Engineer: The target is a ferredoxin from an unclassified Mycobacteroides, possibly one domain of it: MKVSADADMCFGSGLCARMVPEVFGADSEGIVLVRGADPDGFTTVHGRQVAAVKQVSLACPAGAVTVTG

The starting design is a 93-residue minibinder: SNEFDREIEELKKSMSPRVVKRLKEVLAIDRKLLEELEENKLDGLLRTVRGMQNRLVEFIRRFKDDDEMLMRIVESFDNNVQFIRGEMDELLN

Here is the predicted structure of the unmutated complex.
């Protein structure tokens, strides 16, 4: 599974980084960052993190967290 | 805060009744959270919630005519407010 995040659709609470810190970071304003992202902005998610990332995607506005695969 | 309240009142004029009803419920929770953050001098979290308010206005303006997207935005704001409340509770306990 691959995941990306749209900083322009982020509330800036730090929620993503708190919930799945292995996949998401946050800048000094609390805006989401994707750790180790490919040039297209996606990173690969494995194992237990898949369920947590899906949960985070449901908590964000549509388009804030994109999940493929 | 007064600026946020003014902008929200203006934006409500163009929203459907179901979005307005849900937004009012969530904003009541947000207001209570802000009061608690202020009472407890939690300036970092207070600044975060005010930033979230600014982005809420931006998102509502962006998706003004999309009732389903507006509902998703309001529900997401609720989730983010509840997350900050959890952060506040952790710091206080």
């Amino acid at each position: 599974m691959k995941v990306s995040a749209d900083a322009d659709m982020c509330f800036g609470s730090g929620l993503c980084a708190r919930m799945v810190p292995e996949v998401f970071g946050a800048d000094s304003e609390g805006i989401v960052l994707v750790r180790g992202a490919d040039p297209d902005g996606f990173t690969t998610v494995h194992g237990r993190q898949v369920a947590a990332v899906k949960q985070v995607s449901l908590a964000c506005p549509a388009g804030a967290v994109t999940v493929t695969g | 805060s007064n600026e946020f309240d003014r902008e929200i009142e203006e934006l409500k004029k163009s929203m459907s009744p179901r979005v307005v009803k849900r937004l009012k419920e969530v904003l009541a929770i947000d207001r209570k959270l802000l009061e608690e953050l202020e009472e407890n001098k939690l300036d970092g979290l207070l600044r975060t919630v005010r930033g979230m308010q600014n982005r809420l206005v931006e998102f509502i303006r962006r998706f003004k005519d999309d009732d389903e997207m507006l509902m998703r935005i309001v529900e997401s704001f609720d989730n983010n407010v509840q997350f900050i409340r959890g952060e506040m509770d952790e710091l206080l306990n």

How does it sit?

Analyst: All structures and outcomes here are a model's predictions, not laboratory measurements. Binder helices 3 and 4 cover the target loop from Asp8 to Gly14, with Met52, Leu56, Phe59 and Phe77 gathered around the target's Phe11. Helix 4 also lies against target Ala59 to Ala62, and its Glu87 and Glu90 form salt bridges with target Arg18.

Engineer: The first mutant combines N40L and N80M. Binder Asn40 has no steady contact, while Asn80 touches target Phe11 and hydrogen-bonds to Ser13.

Analyst: That is a predicted loss, so the start remains the incumbent. No reliable pose emerges. Methionine probably cannot keep the bond to Ser13, though either replacement could be responsible.

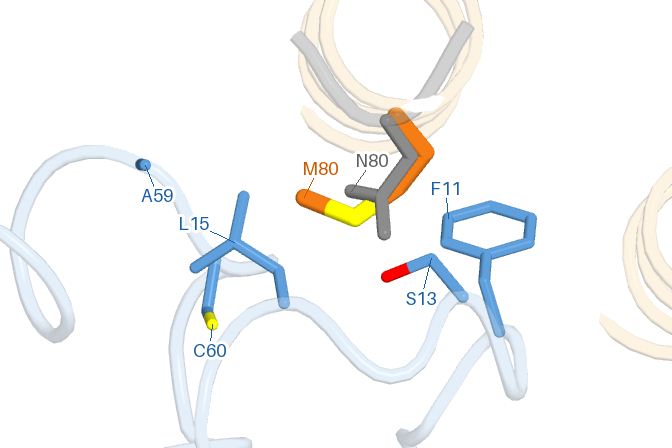
N80M beside target Phe11 and Ser13, with the old side chain gray, the new one orange and the target blue. In every panel, a dashed line is a polar contact in that particular model; some don't hold up in repeat predictions, and the text doesn't count them.

Engineer: What about N80D alone, at that same asparagine?

Analyst: It outperforms the start in silico and becomes the incumbent. Aspartate keeps both contacts, while binder Ser76 gains target Phe11, leaves Pro61 and moves its hydrogen bond from the backbone of Ala59 to that of Ala62. A carboxylate may be a better partner for the Ser13 hydroxyl.

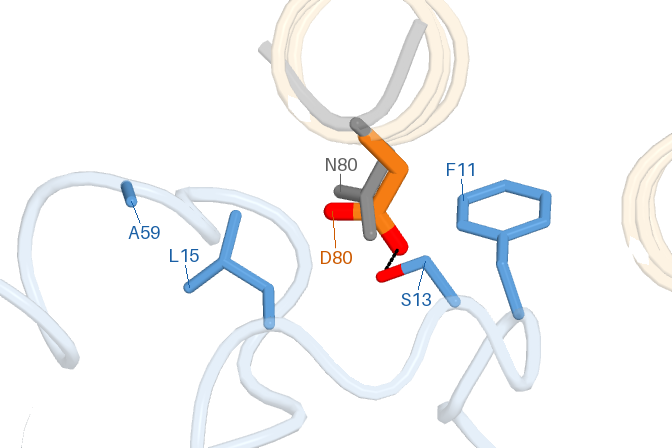
N80D near target Phe11 and Ser13.

Engineer: Next come I8M and F59M. Binder Ile8 is off the interface, and Phe59 rests on target Asp8 through Phe11.

Analyst: This is expected to be a stronger binder, and both replacements carry forward. Met59 keeps target Met9, Cys10 and Phe11 but releases Asp8, while binder Met8 makes no lasting contact. A flexible chain may fit this loop better than a ring, but the pair shares the credit.

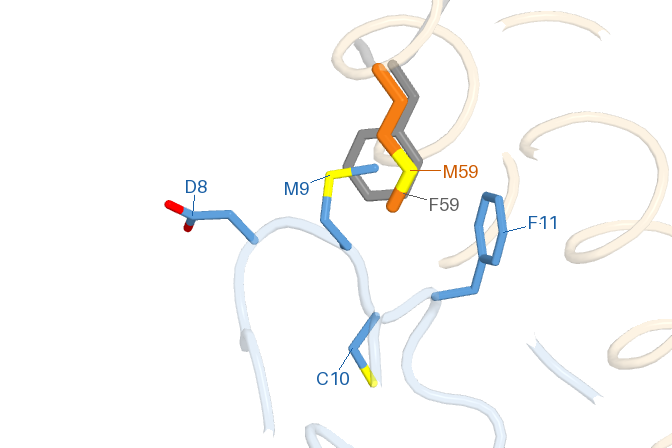
F59M along target Asp8 to Phe11.

Engineer: And D80S? Binder Asp80 touches target Phe11 and bonds to Ser13.

Analyst: A large predicted loss. Ser80 reaches only Phe11, and binder Ser76 loses its hold on target Cys60 and Ala62. Serine is polar but apparently too short to reach Ser13.

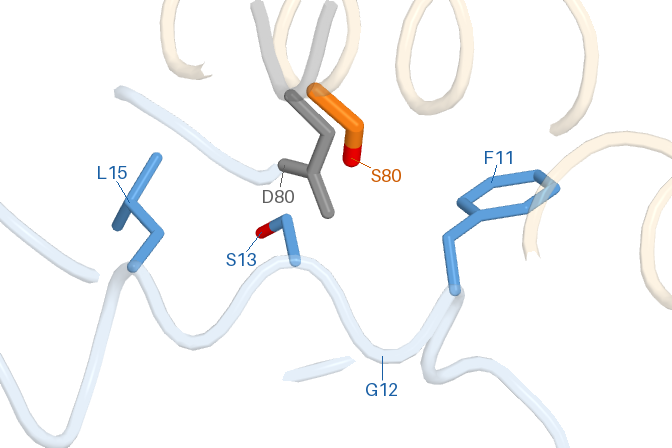
D80S near target Phe11, Gly12 and Ser13.

Engineer: How about R62H with R72M? Binder Arg62 grazes target Asp8 and Met9, and Arg72 leans on Pro61.

Analyst: The mutant underperforms badly in silico, with no trustworthy pose. Losing positive charge might matter, as ferredoxins tend to be acidic, but the two effects cannot be separated.

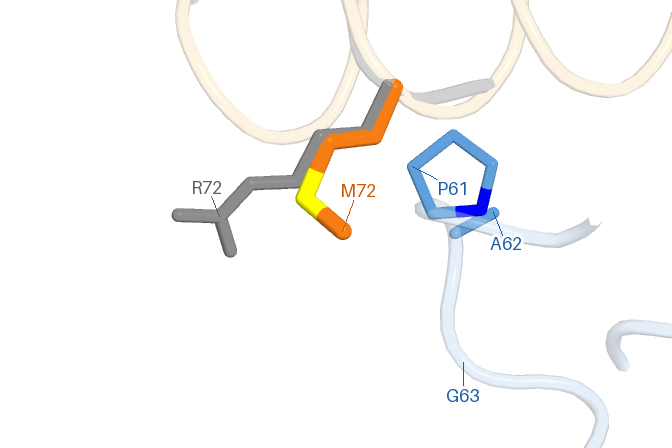
R72M overlaid on the earlier design's pose, near target Pro61 and Ala62.

Engineer: Now R72K and N79V. Binder Arg72 meets target Pro61, and Asn79 hydrogen-bonds to the backbone of Ala59.

Analyst: The prediction is essentially unchanged, so the incumbent stays. Lys72 lies against Pro61 and Ala62, and Val79 trades the bond for simple contact with Ala59. This edge seems tolerant, unless opposite effects cancel.

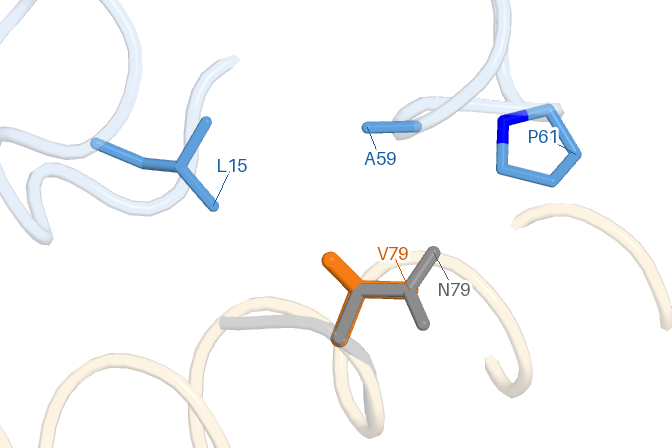
N79V near target Leu15, Ala59 and Pro61.

Engineer: What does R55F do? In the incumbent, binder Arg55 touches target Phe11 and Ile31, bonds to the Phe11 backbone and forms a salt bridge with Glu29.

Analyst: It is expected to be a much weaker binder, and the model cannot place it with confidence. A phenyl ring offers neither charge nor hydrogen-bond donors, which likely explains the drop.

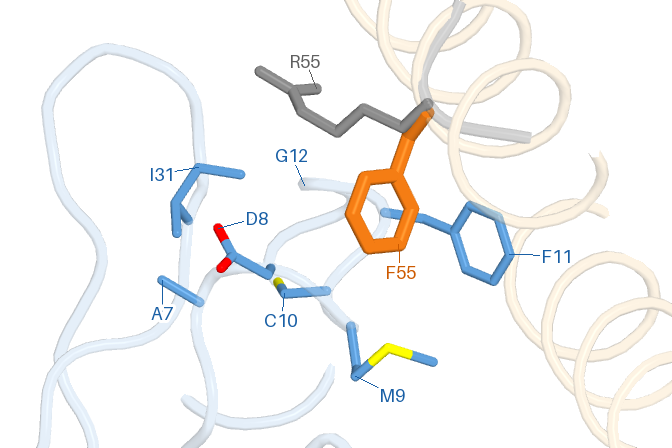
R55F overlaid on the earlier design's pose, near target Asp8, Phe11 and Ile31.

Engineer: And R62V alone, where the binder's arginine only brushes target Asp8 and Met9?

Analyst: The predicted loss is large, and the pose becomes uncertain. Such light contacts do not explain it. Arginine may supply a longer-range attraction to Asp8 or support its own helix.

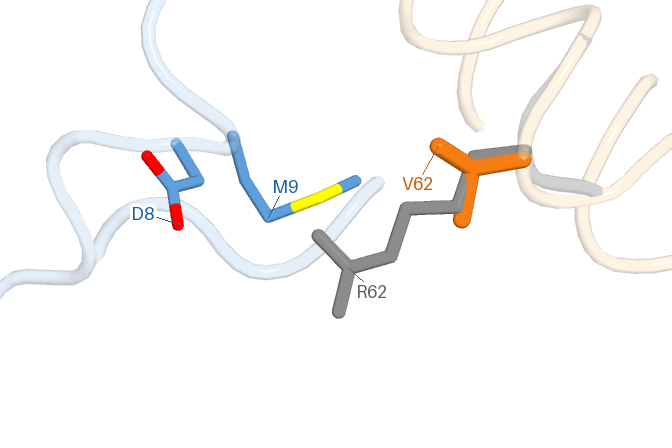
R62V overlaid on the earlier design's pose, beside target Asp8 and Met9.

Engineer: Take M52I. Binder Met52 sits against target Phe11 and Ser13.

Analyst: It falls far behind in silico, without a dependable pose. Isoleucine is also hydrophobic, but it branches near the backbone and may lack the reach and flexibility needed here.

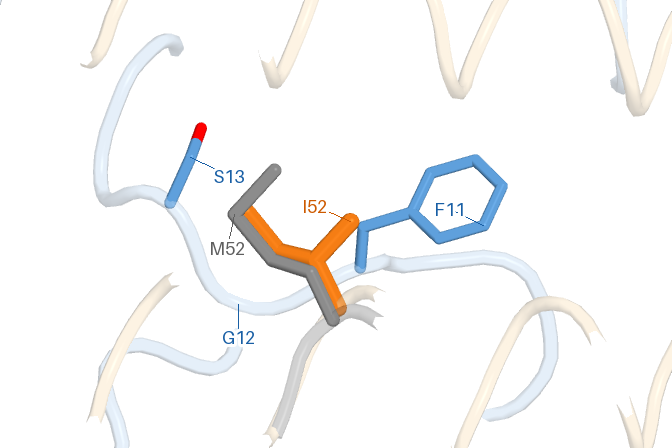
M52I overlaid on the earlier design's pose, near target Phe11 to Ser13.

Engineer: What of R62L, again replacing the binder arginine at the fringe of target Asp8 and Met9?

Analyst: A much weaker binder is expected, with no settled pose. Leucine suits helices better than valine, so poor helix formation alone is an unlikely explanation. Arginine's charge or length seems to matter.

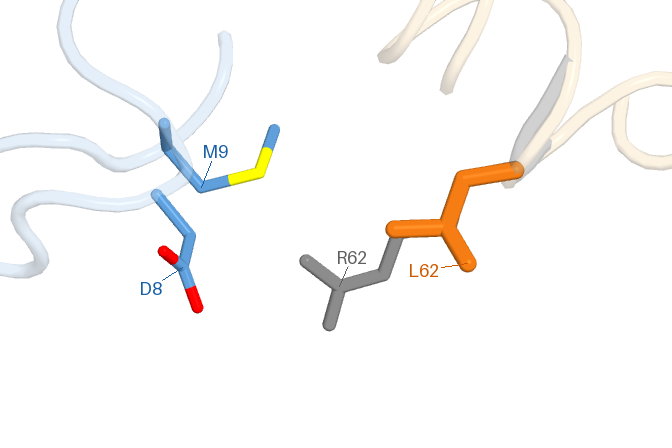
R62L overlaid on the earlier design's pose, beside target Asp8 and Met9.

Engineer: Then E9A and D66S. Neither binder Glu9, in helix 1, nor Asp66, in a loop, touches the target steadily.

Analyst: This brings a predicted gain, and the mutant becomes the incumbent. The new residues also stay off the target, so contacts give no explanation. Removing negative charge might help, but neither replacement is isolated.

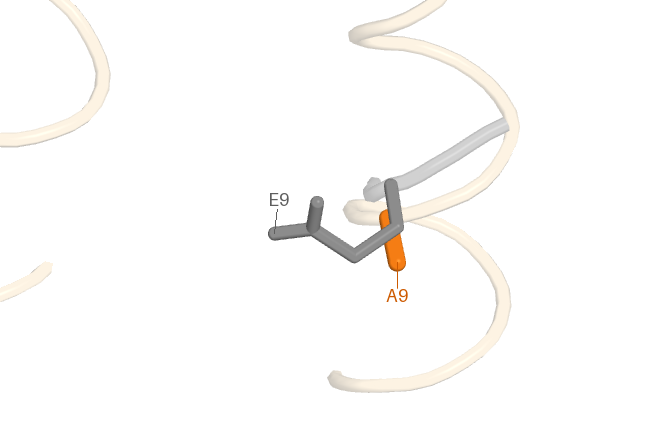
E9A, with no target residue close enough to draw.

Engineer: How do A9K and M59F fare? Binder Ala9 is away from the interface, and Met59 covers target Met9 through Phe11.

Analyst: They underperform in silico and are dropped. Phe59 regains target Asp8, binder Ser76 picks up Phe11, and Asn79 settles against Ala59, so extra contact is no guarantee. This fits a preference for methionine at binder position 59, although Lys9 could contribute.

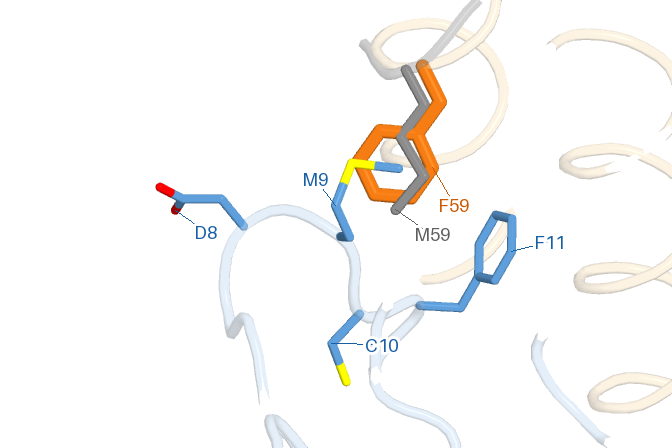
M59F along target Asp8 to Phe11.

Engineer: Consider F83L with I84H. Binder Phe83 spans target Ser13, Gly14, Leu15 and Arg18, and Ile84 touches Ser13.

Analyst: The predicted loss is severe, leaving no credible pose. Leucine may cover too little of that surface, or histidine may be too polar for its place.

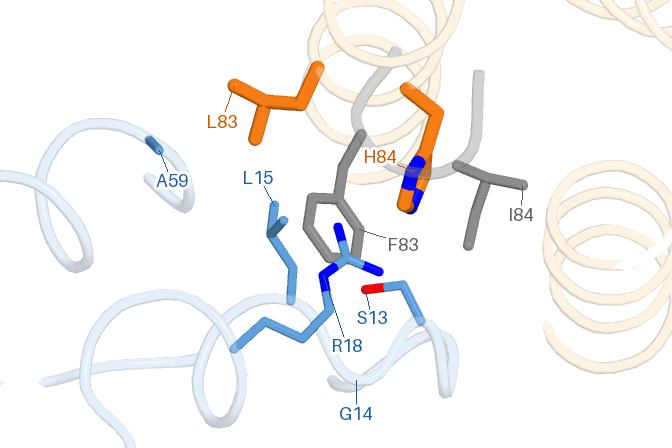
F83L and I84H near target Ser13, Gly14, Leu15 and Arg18.

Engineer: And M59K with R72N? Binder Met59 covers target Met9 through Phe11, while Arg72 now meets Pro61 and Ala62.

Analyst: Expect a far weaker binder, which the model cannot position reliably. Lysine would put a charge on a hydrophobic patch, and asparagine may fall short of Pro61. Either could be the cause.

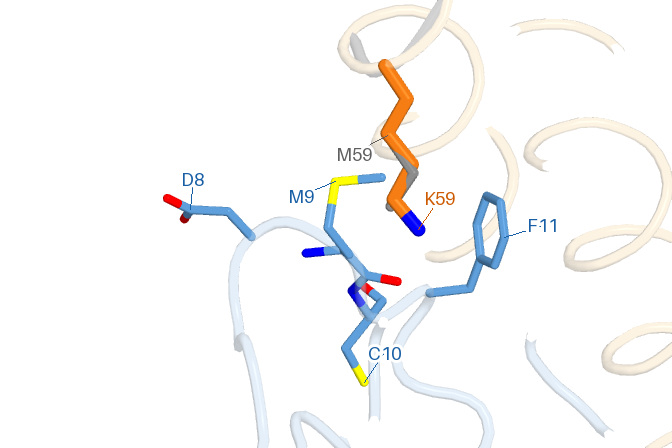
M59K overlaid on the earlier design's pose, along target Asp8 to Phe11.

Engineer: What about I73K? Binder Ile73 only skims target Met9, Phe11 and Ala62.

Analyst: It underperforms by a wide margin in silico. Lys73 bonds to the Ala62 backbone, but binder Ser76 loses its own bond there and shifts from target Cys60 toward Pro61. The charge probably disturbs a nonpolar pocket.

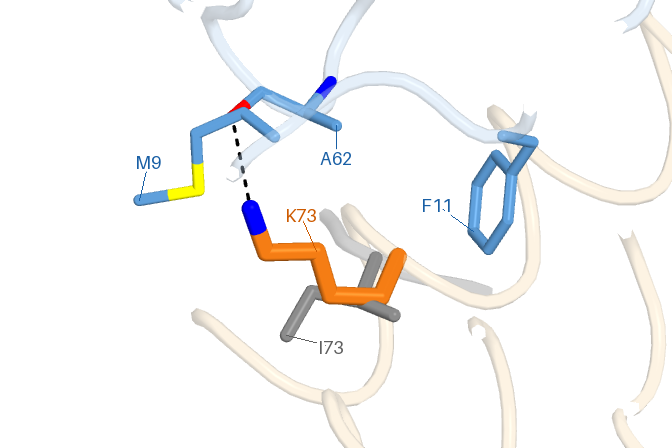
I73K near target Met9, Phe11 and Ala62.

Engineer: Now R55K and D80E. Binder Arg55 engages target Phe11, Glu29 and Ile31, and Asp80 meets Phe11 and Ser13.

Analyst: The predicted result is about level, and the incumbent stands. Lys55 gives up Glu29 and Ile31 but still touches Phe11 and bonds to the backbone of target Ala7 and Asp8. Glu80 bonds to both the side chain and backbone of Ser13. Keeping the charges seems to allow different bonding patterns.

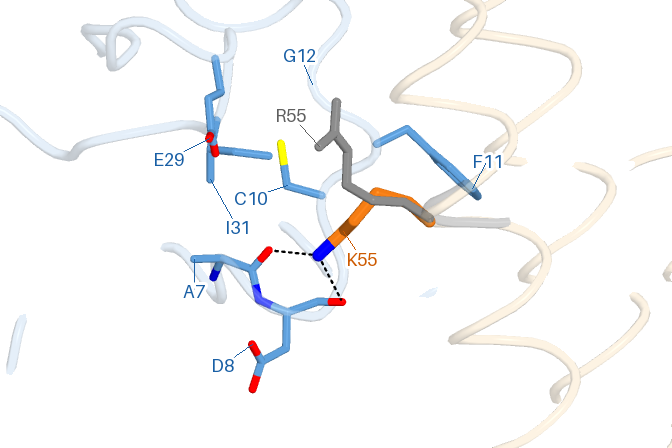
R55K among target Ala7, Asp8, Phe11 and Glu29.

Engineer: Which design is best overall?

Analyst: The one carrying I8M, E9A, F59M, D66S and N80D. It has a confidently modelled interface and is expected to be a much stronger binder than the start: SNEFDREMAELKKSMSPRVVKRLKEVLAIDRKLLEELEENKLDGLLRTVRGMQNRLVEMIRRFKDSDEMLMRIVESFDNDVQFIRGEMDELLN

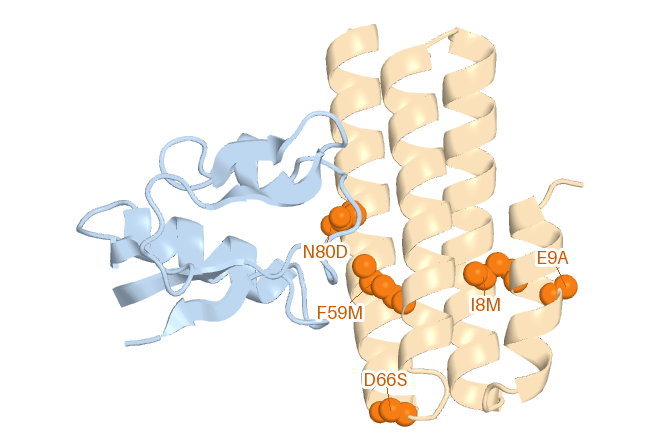
The final complex, with the target pale blue, the binder pale orange and changed side chains as orange spheres.

Engineer: So what does this target want?

Analyst: The predictions favor hydrophobic cover for target Met9 and Phe11, from binder Met52, Leu56, Phe63, Phe77 and probably methionine at 59. They favor a carboxylate at binder position 80 that reaches target Ser13, a positive hydrogen-bond donor at 55, and arginine at 62 despite its slight contact. Binder Ser76, Phe83, Ile84 and the glutamates facing target Arg18 complete the interface, though none is varied alone, and a long basic residue appears to suit position 72.

On the binder, the predictions argue against isoleucine at 52, phenylalanine at 55, valine or leucine at 62, serine at 80, and lysine at 73 or possibly 59.